The starting design was an 84-residue minibinder directed at a hemoglobin from flowering plants (Mesangiospermae).

Target sequence: MQSLQQKASEWSGVDPNDAFAIDETNLFEKLGLQAFINLSTNFYNRVYDDEEEWFRSIFSNSSKEDAIRNQYEFFVQRMGGPPLYSERKGHPALIGRHRPFPVTHKAADRWLQHMQQALDSVTDIDEDSKTKMMNFFRHTAFFLVAGDELKNQNQSVACKHAANKPAAE

Starting binder sequence: MPLSKEEAEAILEALLRSDDSEALINFLQYIAADLDASSIEALERWLEENASRLSEENREEIRELIREAKEYLRRWMKGFDRYQ

This is the structural model for those sequences.
Amino acid sequence: MQSLQQKASEWSGVDPNDAFAIDETNLFEKLGLQAFINLSTNFYNRVYDDEEEWFRSIFSNSSKEDAIRNQYEFFVQRMGGPPLYSERKGHPALIGRHRPFPVTHKAADRWLQHMQQALDSVTDIDEDSKTKMMNFFRHTAFFLVAGDELKNQNQSVACKHAANKPAAE
Amino acid sequence: MPLSKEEAEAILEALLRSDDSEALINFLQYIAADLDASSIEALERWLEENASRLSEENREEIRELIREAKEYLRRWMKGFDRYQ
């Protein structure tokens, strides 16, 4: 059986070693806070202006300003900076039981397209850093896609087994 | 909608009784895919409590999927360990 990490590598085209190459240097110290603010501002400007309602609706539970701050504080902390996210928000619940929408291939592709274009718009981020960041985002996005794909399979399997077996109680 | 604890336990019991190893492993991967520390901890407890009902092959595969999920979570959330 193919693991979720194997699917993520396959679908993203990113080797697992490259997925976490962002940790080879302290990107916060290299790029500075303002670069992350600019990145998340450009990213969410693109997302909130996206023509597709199905995609915009994924982000409708928060204001654009809150989404921007949550993202750059998370990226700063994840990439070697101070714990801005944890001190304000506590432990992140980016993945988990409270996720309202499945992560599809189409959603991941569109998210990554916006992030790539946002990265390309920030002049203070060098090409090597952009590549490492995009590899991290691609691999982790498709890890989430692989996990959500199992959701439909398990609902079908659970229904089949429930119909053919004594009640679990 | 997310599965309740009670729903997940009922499905796991049905899968154990079915002797359908592929369906069991797929469901456990689905739970682990949330990359949530409490969900992974619950899987560890479940494996410990139900080990005698599993083949050695299934125990090894379940340990590996848990190990992979824990490692991916740790790598993905680097920098957040100290602020739980």
């Amino acid at each position: 059986m193919q693991s979720l990490q194997q699917k993520a590598s396959e679908w993203s085209g990113v080797d697992p070693n490259d997925a976490f190459a962002i940790d080879e240097t302290n990107l916060f110290e290299k790029l500075g806070l303002q670069a992350f603010i600019n990145l998340s501002t450009n990213f969410y400007n693109r997302v909130y202006d996206d023509e597709e309602e199905w995609f915009r609706s994924i982000f409708s539970n928060s204001s654009k300003e809150d989404a921007i701050r949550n993202q750059y504080e998370f990226f700063v902390q994840r990439m070697g900076g101070p714990p801005l996210y944890s001190e304000r928000k506590g432990h992140p619940a980016l993945i988990g039981r409270h996720r309202p929408f499945p992560v599809t291939h189409k959603a991941a592709d569109r998210w990554l397209q916006h992030m790539q274009q946002a990265l390309d718009s920030v002049t203070d981020i060098d090409e090597d850093s952009k590549t490492k960041m995009m590899n991290f985002f691609r691999h982790t996005a498709f890890f989430l896609v692989a996990g959500d794909e199992l959701k439909n399979q398990n609902q079908s399997v659970a229904c089949k087994h429930a119909a053919n077996k004594p009640a679990a109680e | 909608m997310p599965l309740s604890k009670e729903e997940a336990e009922a499905i796991l019991e049905a899968l154990l009784r079915s002797d359908d190893s592929e369906a069991l492993i797929n469901f456990l991967q689905y739970i682990a895919a949330d990359l949530d520390a409490s969900s992974i901890e619950a899987l560890e407890r479940w494996l410990e409590e139900n080990a005698s009902r599993l083949s050695e092959e299934n125990r090894e595969e379940i340990r590996e999927l848990i190990r992979e999920a824990k490692e991916y979570l740790r790598r993905w959330m680097k920098g957040f360990d100290r602020y739980q």

The structures and binding effects described here may be plausible, but all were computed and none measured.

The binder rested mainly on two helices and its tail. Helix 2 ran past target M1, L150, K151 and N154. Helix 4 set Y72, W76 and M77 against a largely hydrophobic surface that included target F20, F74, I95 and F143, and the tail placed F80 beside target F74, Y85 and P92. Each variant was built on, and compared with, the best design up to that point, called the baseline.

## Variant 1: S18Q and Y72V

Binder S18 only grazed target H161 and K165, whereas Y72 lay against target Q5, F20, H139, T140 and F143 and hydrogen-bonded to H139. Together, S18Q and Y72V were predicted to be detrimental to binding, and both were dropped. Q18 remained peripheral, and V72 reached only target F143. Losing the ring and its hydroxyl was the likelier cause, although neither mutation was tested alone.

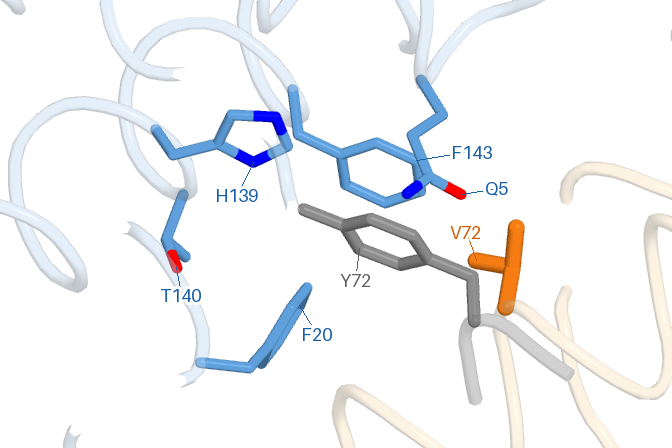
Y72V among target Q5, F20, H139, T140 and F143, with the old side chain gray, the new one orange and target residues blue. Dashes in these pictures mark polar contacts in a single prediction; the text goes by what most predictions agree on, which may be fewer bonds.

## Variant 2: A14M and D34M

Binder A14 brushed target K165, and D34 sat against target G96. With A14M and D34M, the complex was expected to be about as stable as before, so the baseline stood. M14 reached target H161 and A162, and M34 met target R97. These flexible side chains may have buried too little surface to repay the cost of holding them still.

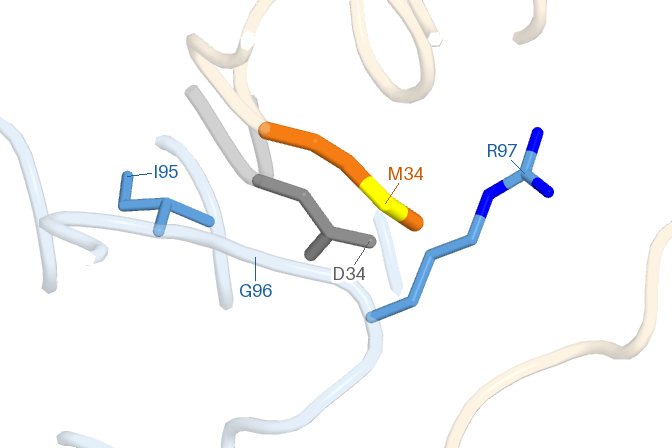
D34M beside target I95, G96 and R97.

## Variant 3: R75Q

In helix 4, binder R75 leaned on target F20 and made a backbone hydrogen bond to target R78. Carrying R75Q, the binder was modelled to bind much as before, and the mutation was not kept. Glutamine preserved both interactions, suggesting that the positive charge contributed little.

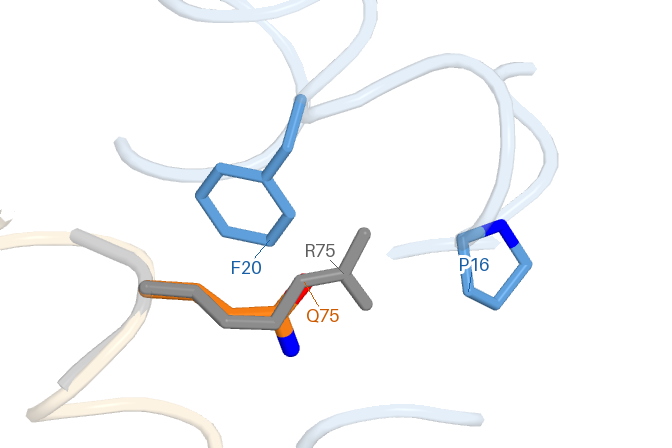
R75Q near target P16 and F20.

## Variant 4: F80T

The ring of binder F80 nestled among target F74, Q77, R78, Y85 and P92. Placed in the baseline, F80T shifted predicted binding sharply for the worse and was discarded. Threonine touched only target Q77, and binder G79 lost its backbone hydrogen bond to that residue. The small side chain apparently gave up the ring's packing without supplying a substitute.

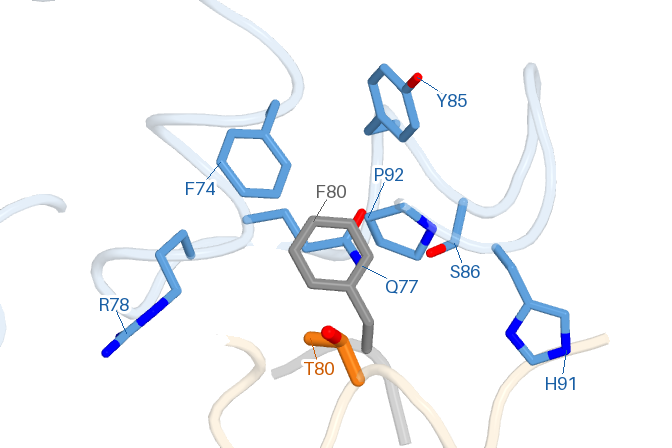
F80T with target F74, Q77, R78, Y85 and P92.

## Variant 5: F80R

F80R exchanged the same ring, with its contacts around target F74 and Y85, for a long, positively charged side chain. It was predicted to be highly detrimental to binding, and the baseline stayed. R80 retained only target Q77, and the binder shifted, bringing its R82 to target D23. Arginine probably suited this patch poorly, given the hydrophobic residues and the like charge of target R78.

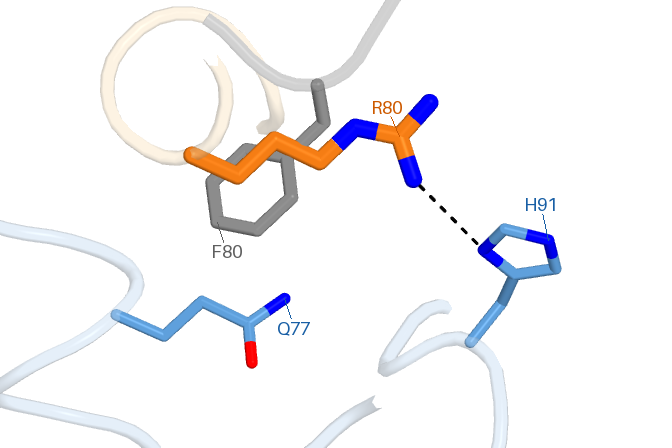
F80R near target Q77 and H91, with the old binder overlaid on the new pose.

## Variant 6: Q29L

Binder Q29, in helix 2, made only glancing contact with the target's first four residues and L150. With Q29L, the computed complex was about as stable as before, and the mutation was set aside. Leucine settled against target M1 and L150, but this extra hydrophobic contact seemed to be worth little.

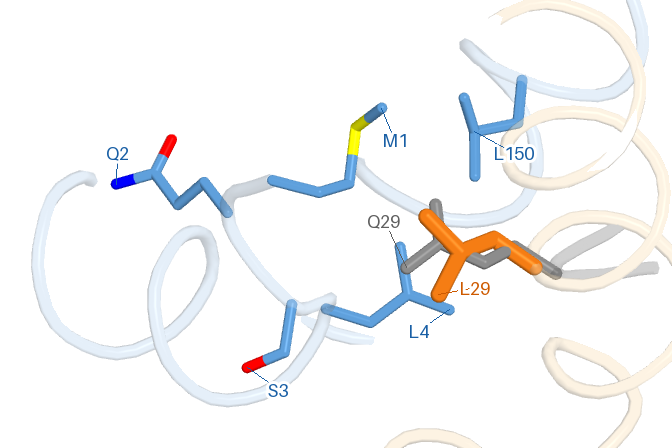
Q29L beside target M1, Q2, S3, L4 and L150.

## Variant 7: F27L and Y30W

Binder F27 touched target N154 and made a backbone hydrogen bond to it, while Y30 rested on target L150 and K151. Bearing F27L and Y30W, the binder was predicted to bind about as readily as before, and neither was kept. L27 preserved both interactions, and W30 additionally reached target R97 and N154. The larger ring brought no evident benefit, though the two mutations could have offset each other.

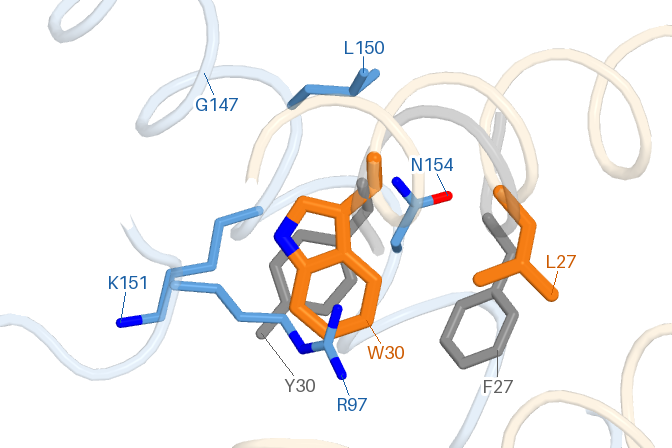
Y30W and F27L with target R97, L150, K151 and N154.

## Variant 8: F27W

F27W enlarged the binder ring next to target N154. Introduced into the baseline, it left predicted binding about where it was and went no further. W27 still touched target N154 but lacked the backbone hydrogen bond. Taken with the leucine variant, this suggested a position tolerant of different hydrophobic shapes.

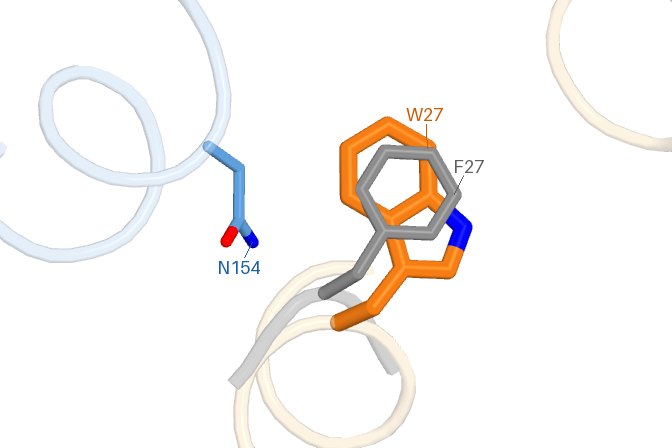
F27W next to target N154.

## Variant 9: M1Q and I11Y

The binder's own M1 had no lasting contact with the target, and its I11 lay against target A158. M1Q with I11Y was predicted to be roughly neutral for binding, leaving the baseline unchanged. Y11 still met target A158. The pose moved, giving binder L3 a backbone hydrogen bond with target G96 while binder L35 lost target I95 and F143, so gains and losses may have cancelled.

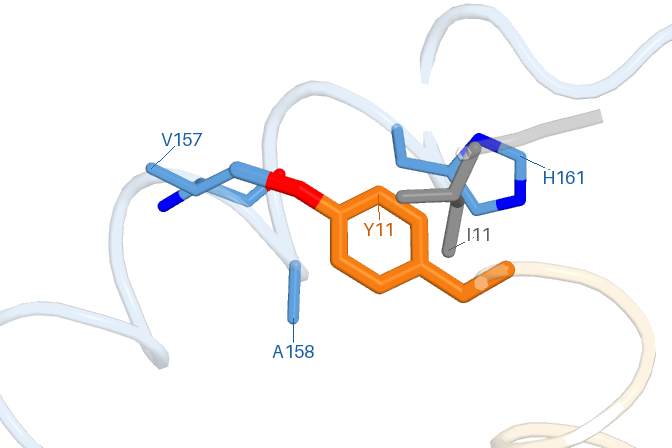
I11Y near target V157, A158 and H161, with the old binder overlaid on the new pose.

## Variant 10: I31L and R75W

Binder I31 made no consistent target contact, and R75 lay on target F20 with its backbone bonded to target R78. Once the binder acquired I31L and R75W, the complex was predicted to be more stable, and this variant became the baseline. W75 kept the old interactions and added target A19 and F136, while L31 stayed out of the interface. A broad indole ring plausibly covered this hydrophobic patch better than arginine or glutamine had, but an indirect contribution from I31L could not be excluded.

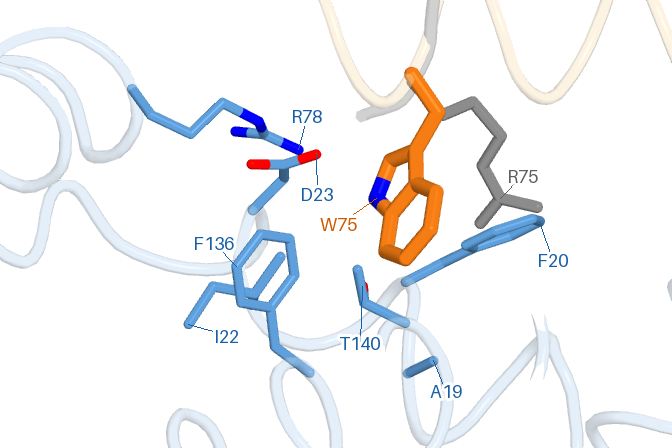
R75W among target A19, F20, I22, D23, R78 and F136.

## Variant 11: Y72F and F80N

Binder Y72 now hydrogen-bonded to target Q5 and H139, and F80 still occupied the patch around target F74 and Y85. With Y72F and F80N, the binder was expected to bind far less readily, and both were rejected. The complex could not be modelled reliably, so no contacts explained the result. Removing the hydroxyl at 72, the ring at 80, or both could have been responsible.

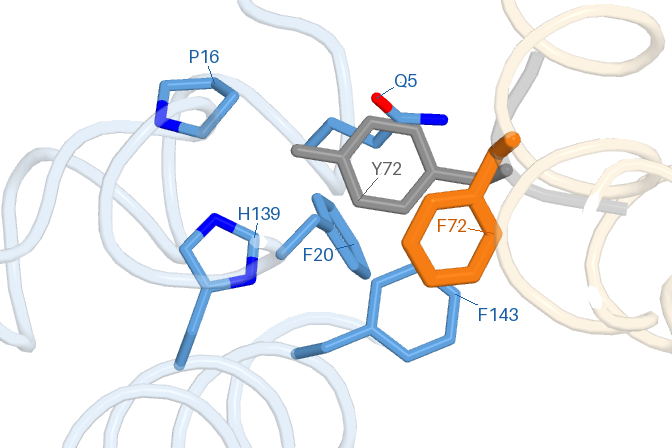
Y72F with target Q5, F20, H139 and F143.

## Variant 12: Y30L and K78R

Binder Y30 covered target L150, K151 and N154, and binder K78 touched target D23. Added to the baseline, Y30L and K78R shifted computed binding unfavorably and were dropped. L30 no longer reached target N154, while the new arginine formed a salt bridge with target D23 and also touched target R78. Reduced packing, or the meeting of two positive charges, may have outweighed the salt bridge.

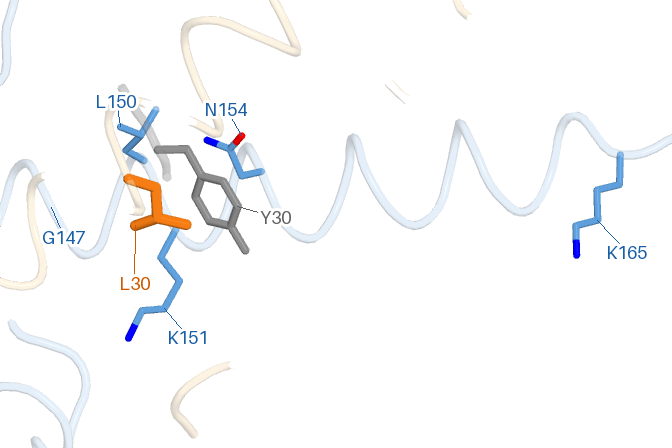
Y30L beside target G147, L150, K151 and N154.

## Variant 13: Q29D and Y83F

In this baseline, binder Q29 lay against target S3, L4 and L150, and Y83 against target S86. Q29D with Y83F was predicted to be strongly detrimental to binding, and neither was retained. D29 hydrogen-bonded to the backbone of target L4 and still touched both leucines, while F83 met target P83 and S86. The contacts did not readily explain so large a loss. One possibility was the cost of stripping water from a charged group between hydrophobic residues.

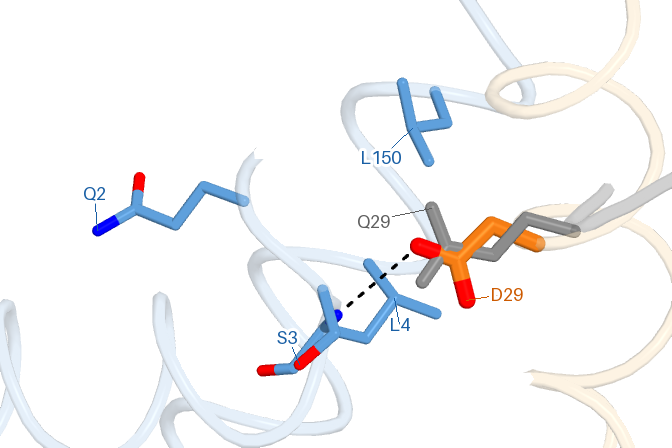
Q29D near target Q2, S3, L4 and L150.

## Variant 14: N26S and W76F

Binder N26 touched target M1, and W76 pressed against target I95, T140 and L144. With N26S and W76F, the modelled complex was more stable, and both mutations entered the baseline. S26 kept target M1 and gained a hydrogen bond to target N154. F76 held on to target I95 and T140 and made a backbone hydrogen bond to target R78, while its neighbors W75 and M77 gained target H139 and I95, respectively. The smaller ring may have let helix 4 seat more closely, but its effect could not be separated from that of the serine.

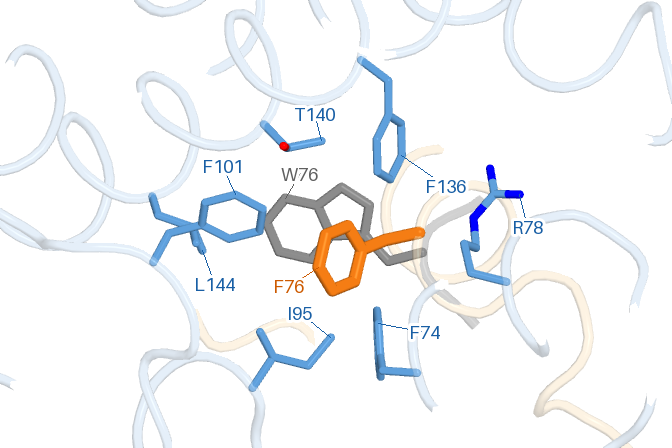
W76F among target R78, I95, F136, T140 and L144.

## Variant 15: F76W and M77A

Binder F76 contacted target I95 and T140, and M77 lay on target P92 and I95. Given F76W and M77A, the binder was predicted to bind much less readily, so the baseline held. The restored tryptophan made broad contacts, including target F74, P92 and L94, but A77 merely skimmed target H91, and binder E68 lost its hydrogen bonds to the backbone of target L4 and Q5. The larger ring apparently could not replace the methionine's packing and may itself have added to the loss.

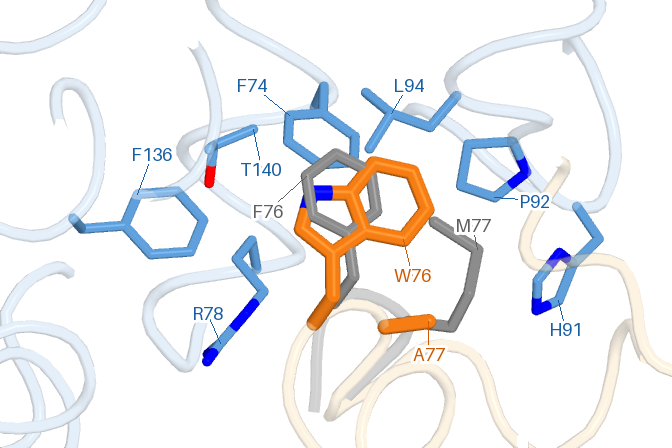
F76W and M77A with target F74, H91, P92, L94, F136 and T140.

## Variant 16: Y83E

Near the tip of the tail, binder Y83 rested on target P83 and S86. Placing Y83E in the baseline left predicted binding essentially unchanged, and tyrosine was retained. E83 made no persistent target contact, which implied that the ring's contacts had been dispensable.

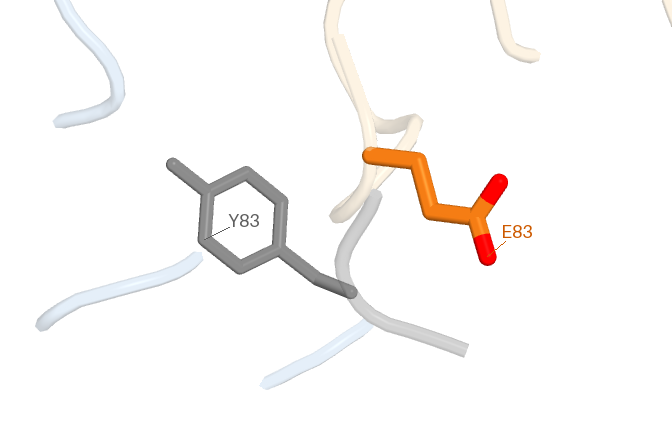
Y83E, with the old binder overlaid on the new pose and no target residue close enough to draw.

## Variant 17: F80D

Binder F80 still sat among target F74, Q77, R78, Y85 and P92. Relative to the baseline, F80D was predicted to be beneficial for binding, and it was adopted. D80 gave up the ring's contacts and hydrogen-bonded to target S86, while binder R82 gained a hydrogen bond to the backbone of target G90. The tail seemed to have found an alternative, polar attachment that threonine and arginine had not provided. However, those residues, like asparagine, had been tried in earlier baselines, so the benefit may also have depended on the intervening mutations.

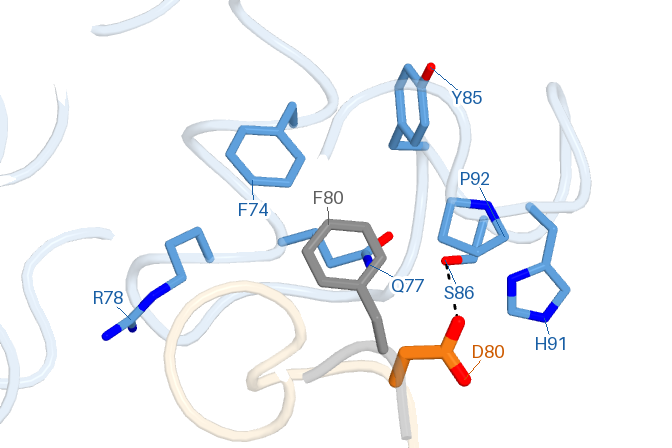
F80D with target F74, Q77, R78, Y85, S86 and P92.

## The resulting design

The best design carried N26S, I31L, R75W, W76F and F80D. Its predicted binding was far better than that of the starting design, and its interface was modelled with confidence.

Final binder sequence: MPLSKEEAEAILEALLRSDDSEALISFLQYLAADLDASSIEALERWLEENASRLSEENREEIRELIREAKEYLRWFMKGDDRYQ

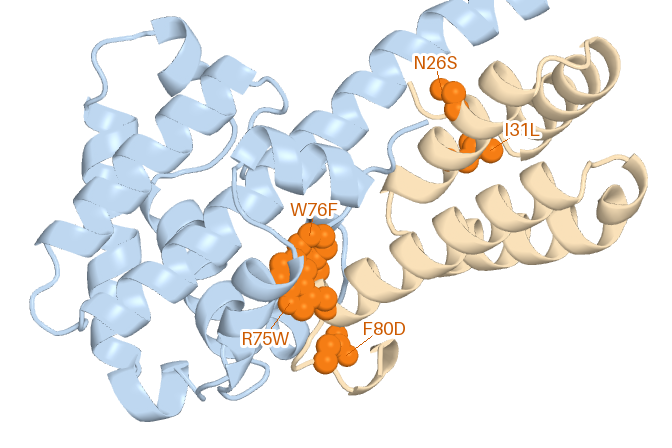
The whole final complex, with the target pale blue, the binder pale orange and side chains that differ from the start shown as orange spheres.

The predictions favored an interface centered on binder helix 4. That meant tyrosine at 72, hydrogen-bonding to target Q5 and H139, a large aromatic at 75 over target A19, F20 and F136, and phenylalanine at 76 with methionine at 77 around target I95. On helix 2, they favored a small hydrogen-bonding residue at 26 and an aromatic at 30, both reaching target N154. Most of these preferences came from paired mutations and so remained inferences. Binder position 80 appeared to need a definite attachment, either phenylalanine packed by target F74 and Y85 or, better in the final setting, aspartate bonded to target S86.

Extra bulk at binder positions 11, 14, 27 and 34 brought no predicted gain, and the ring at 83 was expendable. The changes to avoid were threonine or arginine at 80 and, on the less certain evidence of pairs, asparagine at 80, aspartate at 29, and smaller side chains at 30, 72 or 77.